The target is a YcgN family cysteine cluster protein from Pseudomonadota.

Target sequence: MDKSLAELSDDEWESLCDGCGRCCQIRLEDSETGQLMETAITCRLFDNDSCRCTQYSRRHVEVKNCVSINADNVSDLYWLPKTCAYKLVDEGQDLHPWHPLVAGNHQAIKEAGISVYGKTISEEHVHQEDIESYIKWV

Starting binder, the first baseline: EDEEEDLDLTEEELLERRRRMRERFREMFRAFREYLRRGGRGVSDGFRIEPDPNNPNVYRIEIL

Here is the predicted structure of the unmutated complex.
Amino acid sequence: MDKSLAELSDDEWESLCDGCGRCCQIRLEDSETGQLMETAITCRLFDNDSCRCTQYSRRHVEVKNCVSINADNVSDLYWLPKTCAYKLVDEGQDLHPWHPLVAGNHQAIKEAGISVYGKTISEEHVHQEDIESYIKWV
Amino acid sequence: EDEEEDLDLTEEELLERRRRMRERFREMFRAFREYLRRGGRGVSDGFRIEPDPNNPNVYRIEIL
């Protein structure tokens, strides 16, 4: 499997995504301090149970900043986690053992603690009383 | 308690910095929720939000 990202078929491209969901997490930058906050909130089009976008064809109309990762832009998406399969392939690195293509299942990525599964909430379901629980500090 | 005044002052300053930082994050998060409720309009009374053109899931927030 030594193909570059540009050589992948649509099916191969879709299979390469590990389903971690971290690219769909919202990040807030304080323009006054430059501090970047990662939140436990995902885009409203992201299904936190399936870890997939629910309105793929309309995502750019519904969410202005919805990213479409492609072979031409992946190197510029520096905020993607280092474990992202598209990043790894772009950099010529091997997939992690927990990747679904390596492990043969989607449970290994959850057990490795990489997936947002069970750790995030859609922005549609955020309630005011629970604001602090949605802010990630590091 | 036989206190070291410098330590007490420093400790209190650290706690206040954490309180201010938490309050600032609450303001930013509230502004972001309002921005989403309004369908992604980035200018409103009390805040300004600009999506980063090069970082699709990053929002820059200015509390006015």
């Amino acid at each position: 499997m030594d193909k570059s990202l540009a050589e992948l078929s649509d099916d191969e491209w879709e299979s390469l995504c590990d389903g971690c969901g971290r690219c769909c997490q919202i990040r807030l930058e304080d323009s006054e301090t430059g501090q970047l906050m990662e939140t436990a909130i995902t885009c409203r089009l992201f299904d936190n149970d399936s870890c997939r976008c629910t309105q793929y064809s309309r995502r750019h109309v519904e969410v202005k900043n919805c990213v479409s990762i492609n072979a031409d832009n992946v190197s510029d998406l520096y905020w993607l986690p280092k474990t992202c399969a598209y990043k790894l392939v772009d950099e010529g690195q091997d997939l992690h053992p927990w990747h679904p293509l390596v492990a043969g299942n989607h449970q290994a990525i959850k057990e490795a603690g990489i997936s947002v599964y069970g750790k995030t909430i859609s922005e549609e379901h955020v309630h005011q009383e629970d604001i602090e629980s949605y802010i990630k500090w590091v | 308690e036989d206190e070291e005044e410098d330590l007490d002052l420093t400790e209190e300053e650290l706690l206040e910095r954490r309180r201010r930082m938490r309050e600032r994050f609450r303001e930013m998060f509230r502004a972001f929720r309002e921005y989403l409720r309004r369908g992604g309009r980035g200018v409103s009374d009390g805040f300004r939000i600009e999506p980063d053109p090069n970082n699709p899931n990053v929002y820059r927030i200015e509390i006015l």

Every structure and every binding outcome here was computed, and none was measured.

Does R33V + D52H + I61V compromise recognition of the target? No, predicted recognition improves, and all three replacements join the baseline. R33, on the binder's first helix, rests against the target's V126; V33 keeps that contact and adds I131. In a loop, D52 lies close to the target's E29, and H52 makes only slight contact with E29 and Y78. On the second strand, V61 keeps I61's place against the target's L28 and its backbone hydrogen bonds with E29 and S31. One likely contribution is that losing D52 removes a repulsion between two acids, though the three replacements arrive together and none can be credited alone.

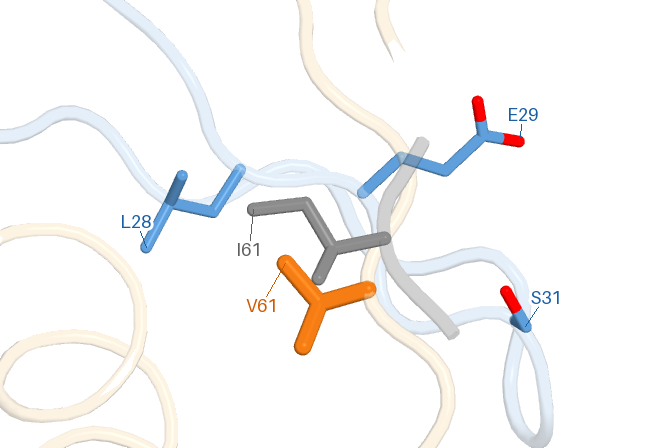
Close-up of I61V with the target's L28, E29 and S31; the old side chain is gray, the new one orange and the target's residues blue. Here and below, any dashes link polar atoms that lie close in one sampled model; the discussion ignores those that don't recur across predictions.

I'm deciding whether to order the N55W + P56A variant of this binder. Is it predicted to bind the target better or worse than the baseline? Better; predicted binding improves, and both replacements are kept. These neighbours sit in the loop before the second strand. N55 hydrogen-bonds to the target's Y78 and touches W79. W55 gives up that hydrogen bond but lies against V67, L77, Y78 and W79. P56 touches N65, C66, V67 and W79, while A56 keeps only N65, now with a backbone-to-backbone hydrogen bond. The broad aromatic ring of tryptophan probably suits this largely nonpolar and aromatic patch, but the pair is not separated here.

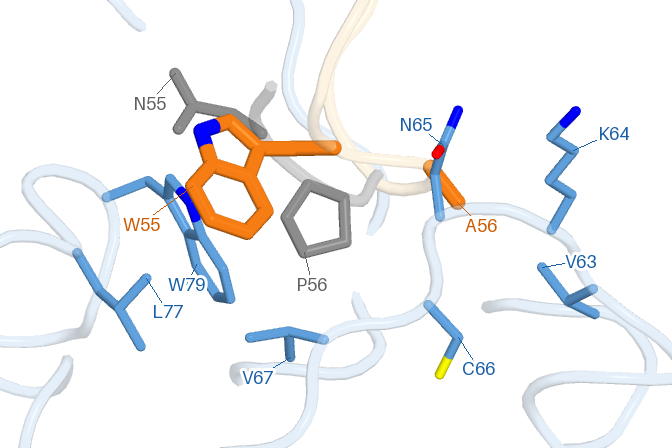
Close-up of N55W + P56A with the target's N65, C66, V67, L77 and W79 among the residues drawn.

Does R37E + N54S leave binding intact? Yes, essentially untouched by prediction, so the baseline stays as it is. Near the end of the helix, R37 rests against the target's H127; E37 instead uses its side chain to hydrogen-bond to the backbone of Q128. In the loop, residue 54 makes only a slight contact with N65 as either asparagine or serine. Elsewhere, V33 picks up H127 and Q128, while L36 loses I41. Gains and losses may simply offset each other.

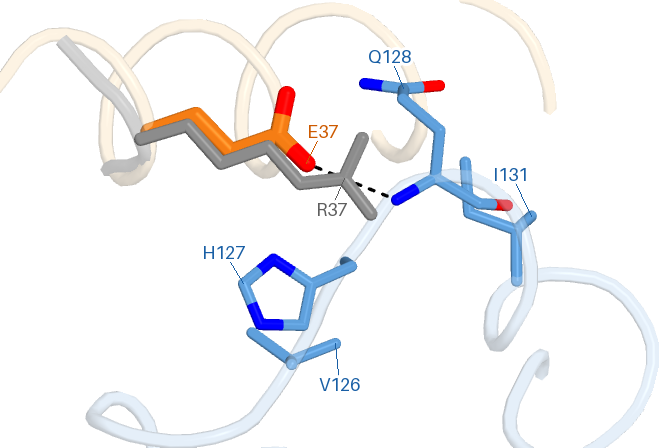
Close-up of R37E with the target's V126, H127, Q128 and I131.

What's the verdict on M28R + A56S? Unfavourable, with much weaker predicted binding; neither replacement is kept. M28, on the helix, sits against the target's L28, D30 and M37. R28 holds no lasting contact with the target at all. S56, by contrast, keeps A56's contact and backbone hydrogen bond with N65. The likelier culprit is therefore position 28, where a long charged side chain replaces a nonpolar one, although the two changes are not tested apart.

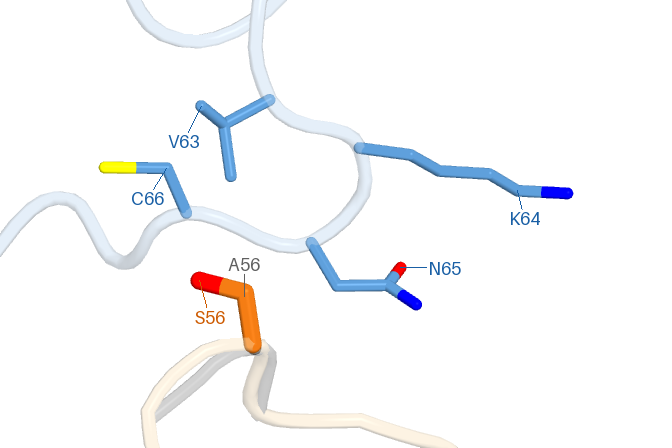
Close-up of A56S with the target's V63, K64, N65 and C66.

Assume F29M were introduced. Is binding to the target predicted to drop? No, it's predicted to rise, and M29 enters the baseline. Residue 29 sits midway along the helix. F29 touches the target's T39, I41 and I135; M29 keeps those and adds M37, I131 and Y134. Some contacts elsewhere are lost, including W55 with V67 and L36 with I41. As this replacement stands alone, the predicted gain belongs to it. Methionine's flexible, nonpolar chain probably settles more easily among these mostly nonpolar neighbours than a rigid ring does.

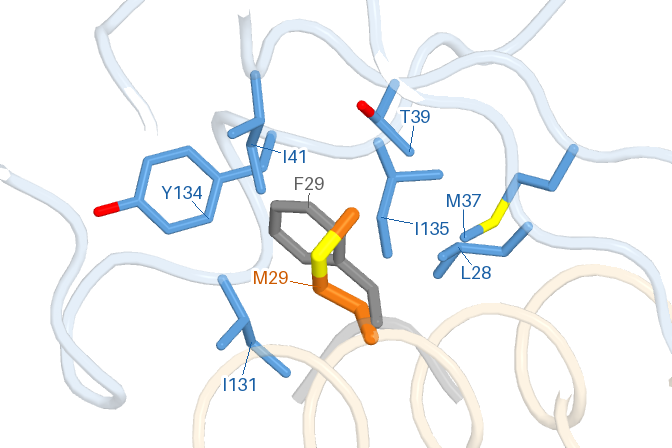
Close-up of F29M with the target's M37, T39, I41, I131, Y134 and I135 among the residues drawn.

How would you characterise the impact of R26Q + M28F + N57I on the bound state? The bound state is strongly destabilised, according to the prediction, and the baseline is unchanged. In that baseline, R26 on the helix forms a salt bridge with the target's E132 and rests against W137, M28 touches L28 and D30, and the loop's N57 hydrogen-bonds through its side chain to the backbone of C23. The variant's own placement is too uncertain to read new contacts from. What is certain is that isoleucine's side chain cannot hydrogen-bond as asparagine's does, but how much each replacement costs remains unknown.

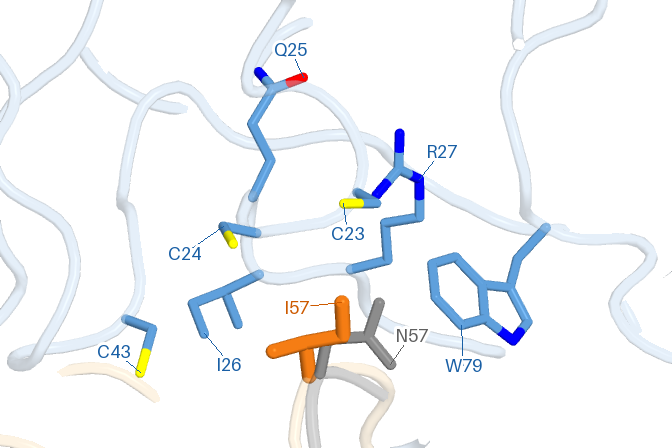
Close-up of N57I with the target's C23, R27 and W79 among the residues drawn.

Does E1S + F25M compromise recognition of the target? No, predicted recognition improves, and both replacements are carried forward. Residue 1, at the binder's start, has no lasting contact with the target before or after. On the helix, F25 touches the target's Q35, M37, I135 and W137; M25 gives up Q35 but reaches V138. W55 also gains V67. The contacts point towards M25, whose flexible nonpolar chain may follow this surface better, yet E1S is never tested separately.

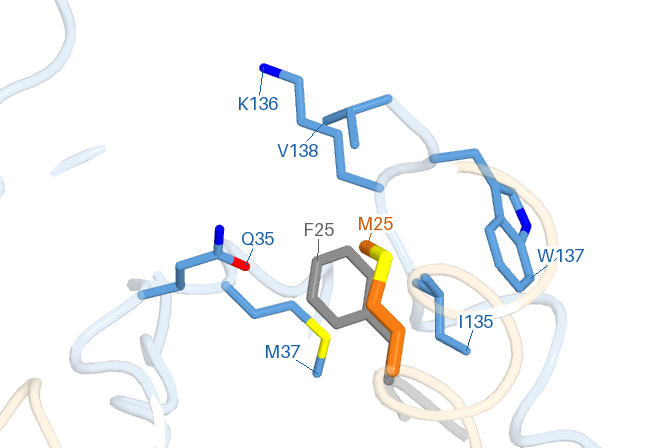
Close-up of F25M with the target's Q35, M37, I135, W137 and V138 among the residues drawn.

I'm deciding whether to order the W55M + E62L variant of this binder. Is it predicted to bind the target better or worse than the baseline? Worse; predicted binding drops, and W55 and E62 stay. In the loop, M55 still touches the target's Y78 and W79 but loses V67 and L77. On the second strand, E62 only grazes S31, whereas L62 rests on it. Nearby, A56 loses its contact and backbone hydrogen bond with N65. Methionine is smaller than tryptophan and has no ring, so it probably covers this patch less well, though E62L may also play a part.

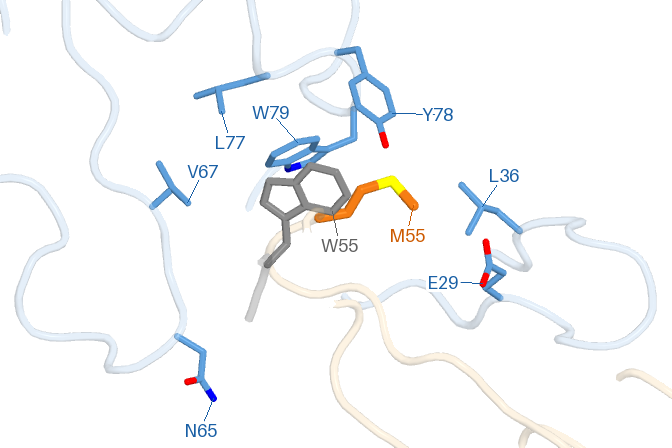
Close-up of W55M with the target's V67, L77, Y78 and W79 among the residues drawn.

Does A56P + Y59F leave binding intact? No, it is predicted to impair binding, and neither replacement is kept. In the loop, A56 shares a backbone-to-backbone hydrogen bond with the target's N65; P56 loses it while still touching N65 and adding V67. On the second strand, F59 keeps Y59's contact with I26 and its backbone hydrogen bonds with R27 and E29. Proline's backbone nitrogen carries no hydrogen to share, which may explain the lost bond, but this pair alone can't show which replacement costs more.

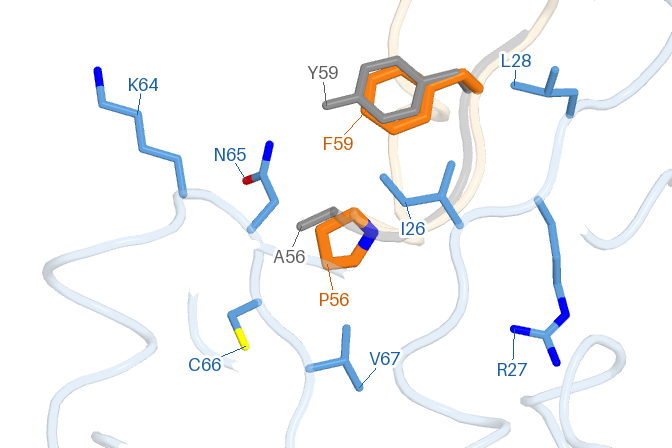
Close-up of A56P + Y59F with the target's I26, R27, N65 and V67 among the residues drawn.

What's the verdict on A56L + R60P? Strongly unfavourable, with far weaker predicted binding; the baseline stands. In that baseline, A56 holds N65 from the loop, and R60, on the second strand, forms a salt bridge with the target's E29. The variant is not placed reliably enough to say where L56 or P60 ends up. Proline has no charge with which to pair with E29, so losing that salt bridge is a reasonable suspicion, but the blame cannot be divided.

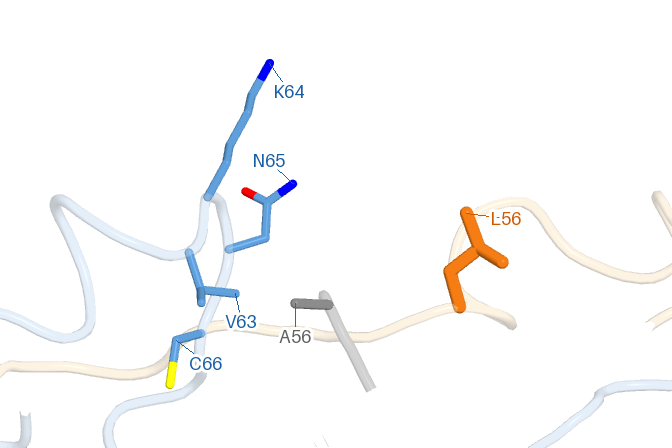
Close-up of A56L, with the variant laid onto the earlier design's pose, beside the target's V63, K64, N65 and C66.

Assume M21F + R24Q + R26K were introduced. Is binding to the target predicted to drop? Yes, predicted to drop, so all three original residues remain. All sit on the helix. M21 rests against the target's V138, while F21 only grazes Q35 and W137. R24 forms salt bridges with D30 and E32, and Q24 has no lasting contact. K26 keeps the salt bridge with E132 but exchanges W137 for I135. Since glutamine is neutral, lost charge pairing at position 24 is a plausible part of the decline, though not an isolated one.

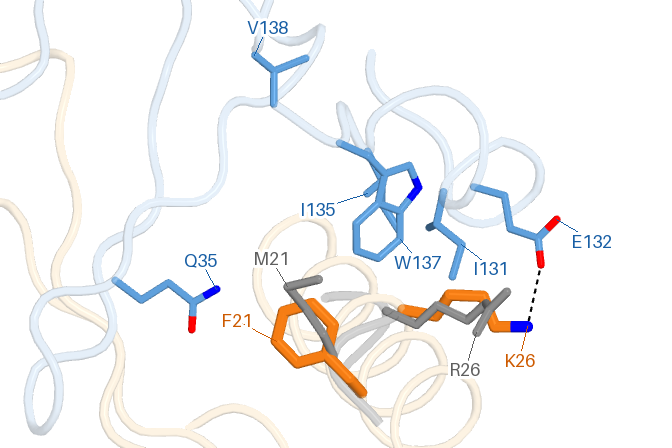
Close-up of M21F + R26K with the target's Q35, E132, I135, W137 and V138 among the residues drawn.

How would you characterise the impact of R26N on the bound state? The bound state is destabilised, by prediction, and R26 stays. Here the helix position is tested alone. R26 forms a salt bridge with the target's E132 and rests against W137; N26 loses both and touches I135 instead. M25 also loses W137. Asparagine is shorter and uncharged, so it cannot replace the charge pairing with E132, which probably accounts for at least some of the loss.

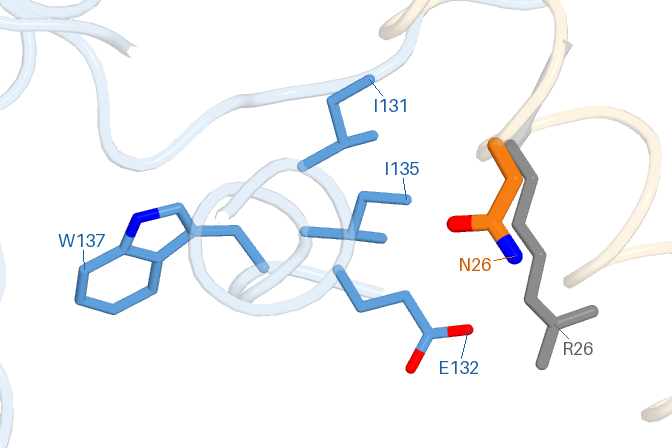
Close-up of R26N with the target's I131, E132, I135 and W137.

Does Y59F compromise recognition of the target? Yes, predicted recognition is compromised, and Y59 is retained. This change on the second strand is now alone, so the decline is its own. Yet F59 still touches the target's I26 and keeps the backbone hydrogen bonds with R27 and E29. The only listed loss is distant, between M25 and V138. The replacement removes tyrosine's hydroxyl group, but the contacts don't show why that matters.

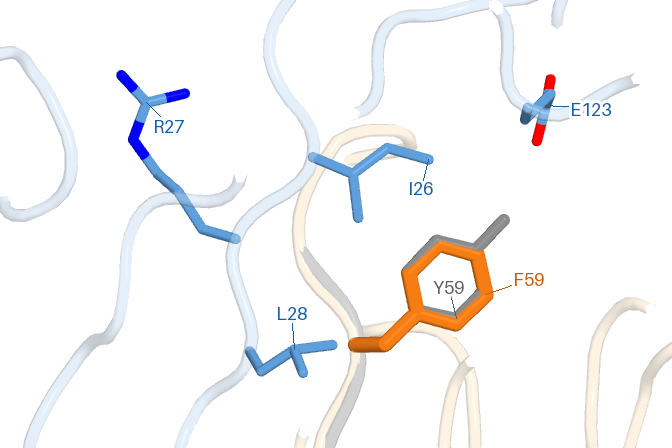
Close-up of Y59F with the target's I26, R27, L28 and E123.

I'm deciding whether to order the R18F + R26H + V33N variant of this binder. Is it predicted to bind the target better or worse than the baseline? Much worse; predicted binding drops sharply, and the baseline is unchanged. All three positions are on the helix. R18 only grazes V138, and F18 has no lasting contact. H26 loses the salt bridge with E132 and the contact with W137. V33 touches the target's V126, H127, Q128, I131 and Y134, but N33 keeps only I131. Polar asparagine is probably a poorer match for the nonpolar part of that pocket, though the three effects are mixed.

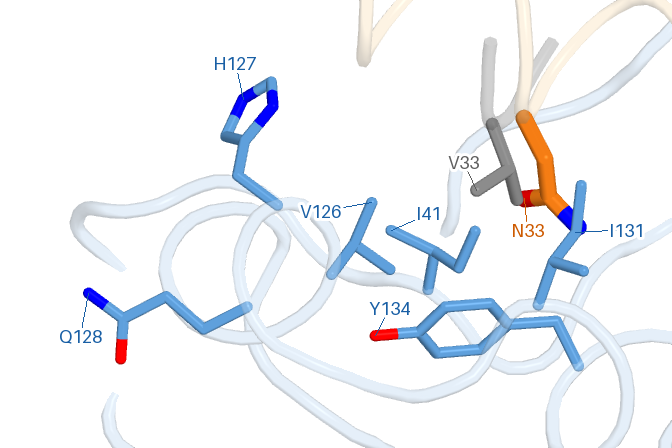
Close-up of V33N with the target's V126, H127, Q128, I131 and Y134 among the residues drawn.

Does E34P leave binding intact? No, it is predicted to impair binding, and E34 stays. This helix residue only grazes the target's Q128, whereas P34 rests more firmly against it. Even so, M25 and R26 both lose W137, and M29 loses M37. Proline tends to disrupt helices, so the likely cost is to the scaffold that presents these side chains, not to the local contact.

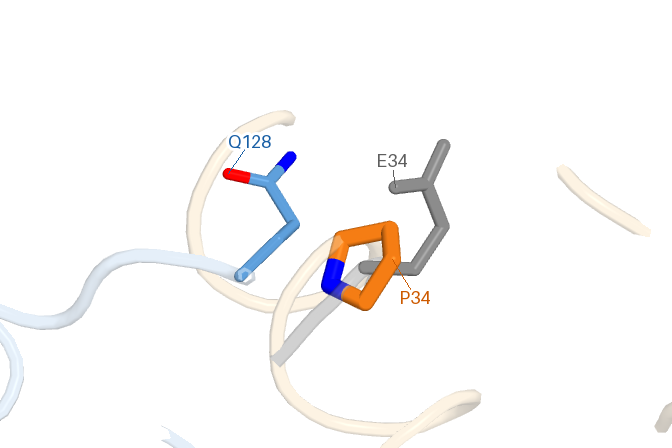
Close-up of E34P with the target's Q128.

What's the verdict on W55Y + Y59F? Strongly unfavourable, with far weaker predicted binding; neither replacement is kept. Y55 touches the same target residues as W55, namely V67, L77, Y78 and W79, and F59 keeps Y59's contacts too. Elsewhere, M25 loses I135 and V33 loses H127. Y59F alone already lowers predicted binding, but less severely, which suggests that W55Y adds a cost. Tyrosine's smaller ring may be the reason, although the contacts at position 55 don't reveal it.

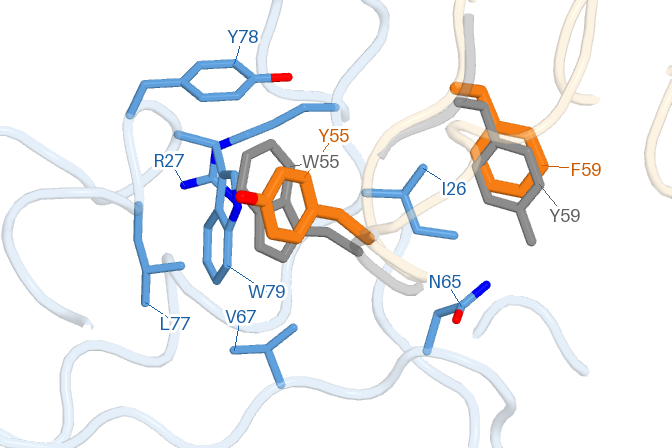
Close-up of W55Y + Y59F with the target's I26, R27, V67, L77, Y78 and W79 among the residues drawn.

Assume H52D + A56P were introduced. Is binding to the target predicted to drop? Yes, predicted to drop, and H52 and A56 remain. Both lie in the loop. D52 again puts an acid close to the target's E29, where H52 makes only light contact. P56 touches V67 and W79 but loses N65 along with its backbone hydrogen bond. W55 also loses V67. Repulsion between D52 and E29 probably contributes, but the share due to each replacement is unresolved.

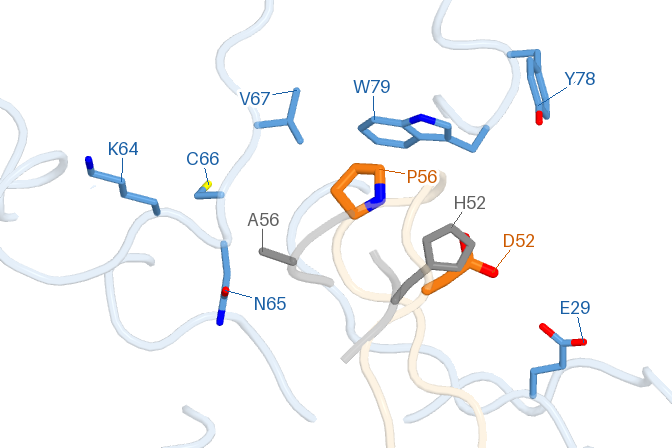
Close-up of H52D + A56P with the target's E29, N65, V67, Y78 and W79 among the residues drawn.

The overall best is the baseline that took in F25M with E1S. It is predicted to bind far better than the starting design.

Final binder: SDEEEDLDLTEEELLERRRRMRERMREMMRAFVEYLRRGGRGVSDGFRIEPHPNWANVYRVEIL

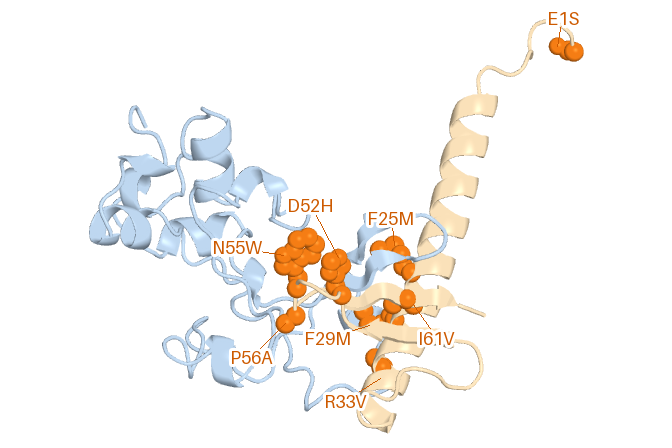
The whole final complex, with the target pale blue, the binder pale orange and the side chains that differ from the start shown as orange spheres.

What does this target want from a binder? The predictions favor a helix with a nonpolar face. Methionine does best at position 29, where the evidence is clean, and probably at 25. Valine looks suitable at 33 and methionine at 28, while arginine at 28 and asparagine at 33 appear only in variants that fare far worse.

Beside that face, the target's acids favor positive charge: arginine at 26 to pair with E132, and probably arginine at 24 for D30 and E32. Keeping a positive charge at 26 may not be enough, since lysine appears in a weaker variant, though with other changes. Proline at 34 is best avoided.

In the loop, the predictions favor tryptophan at 55, against V67, L77, Y78 and W79. Small alanine at 56 fits beside N65; leucine and proline there accompany losses, and serine's effect is unresolved. Asparagine at 57 is worth keeping for its link to C23, and an acid at 52, facing E29, is best avoided. On the strand, tyrosine at 59 is clearly favored over phenylalanine, for reasons the contacts leave open, and arginine at 60 suits E29.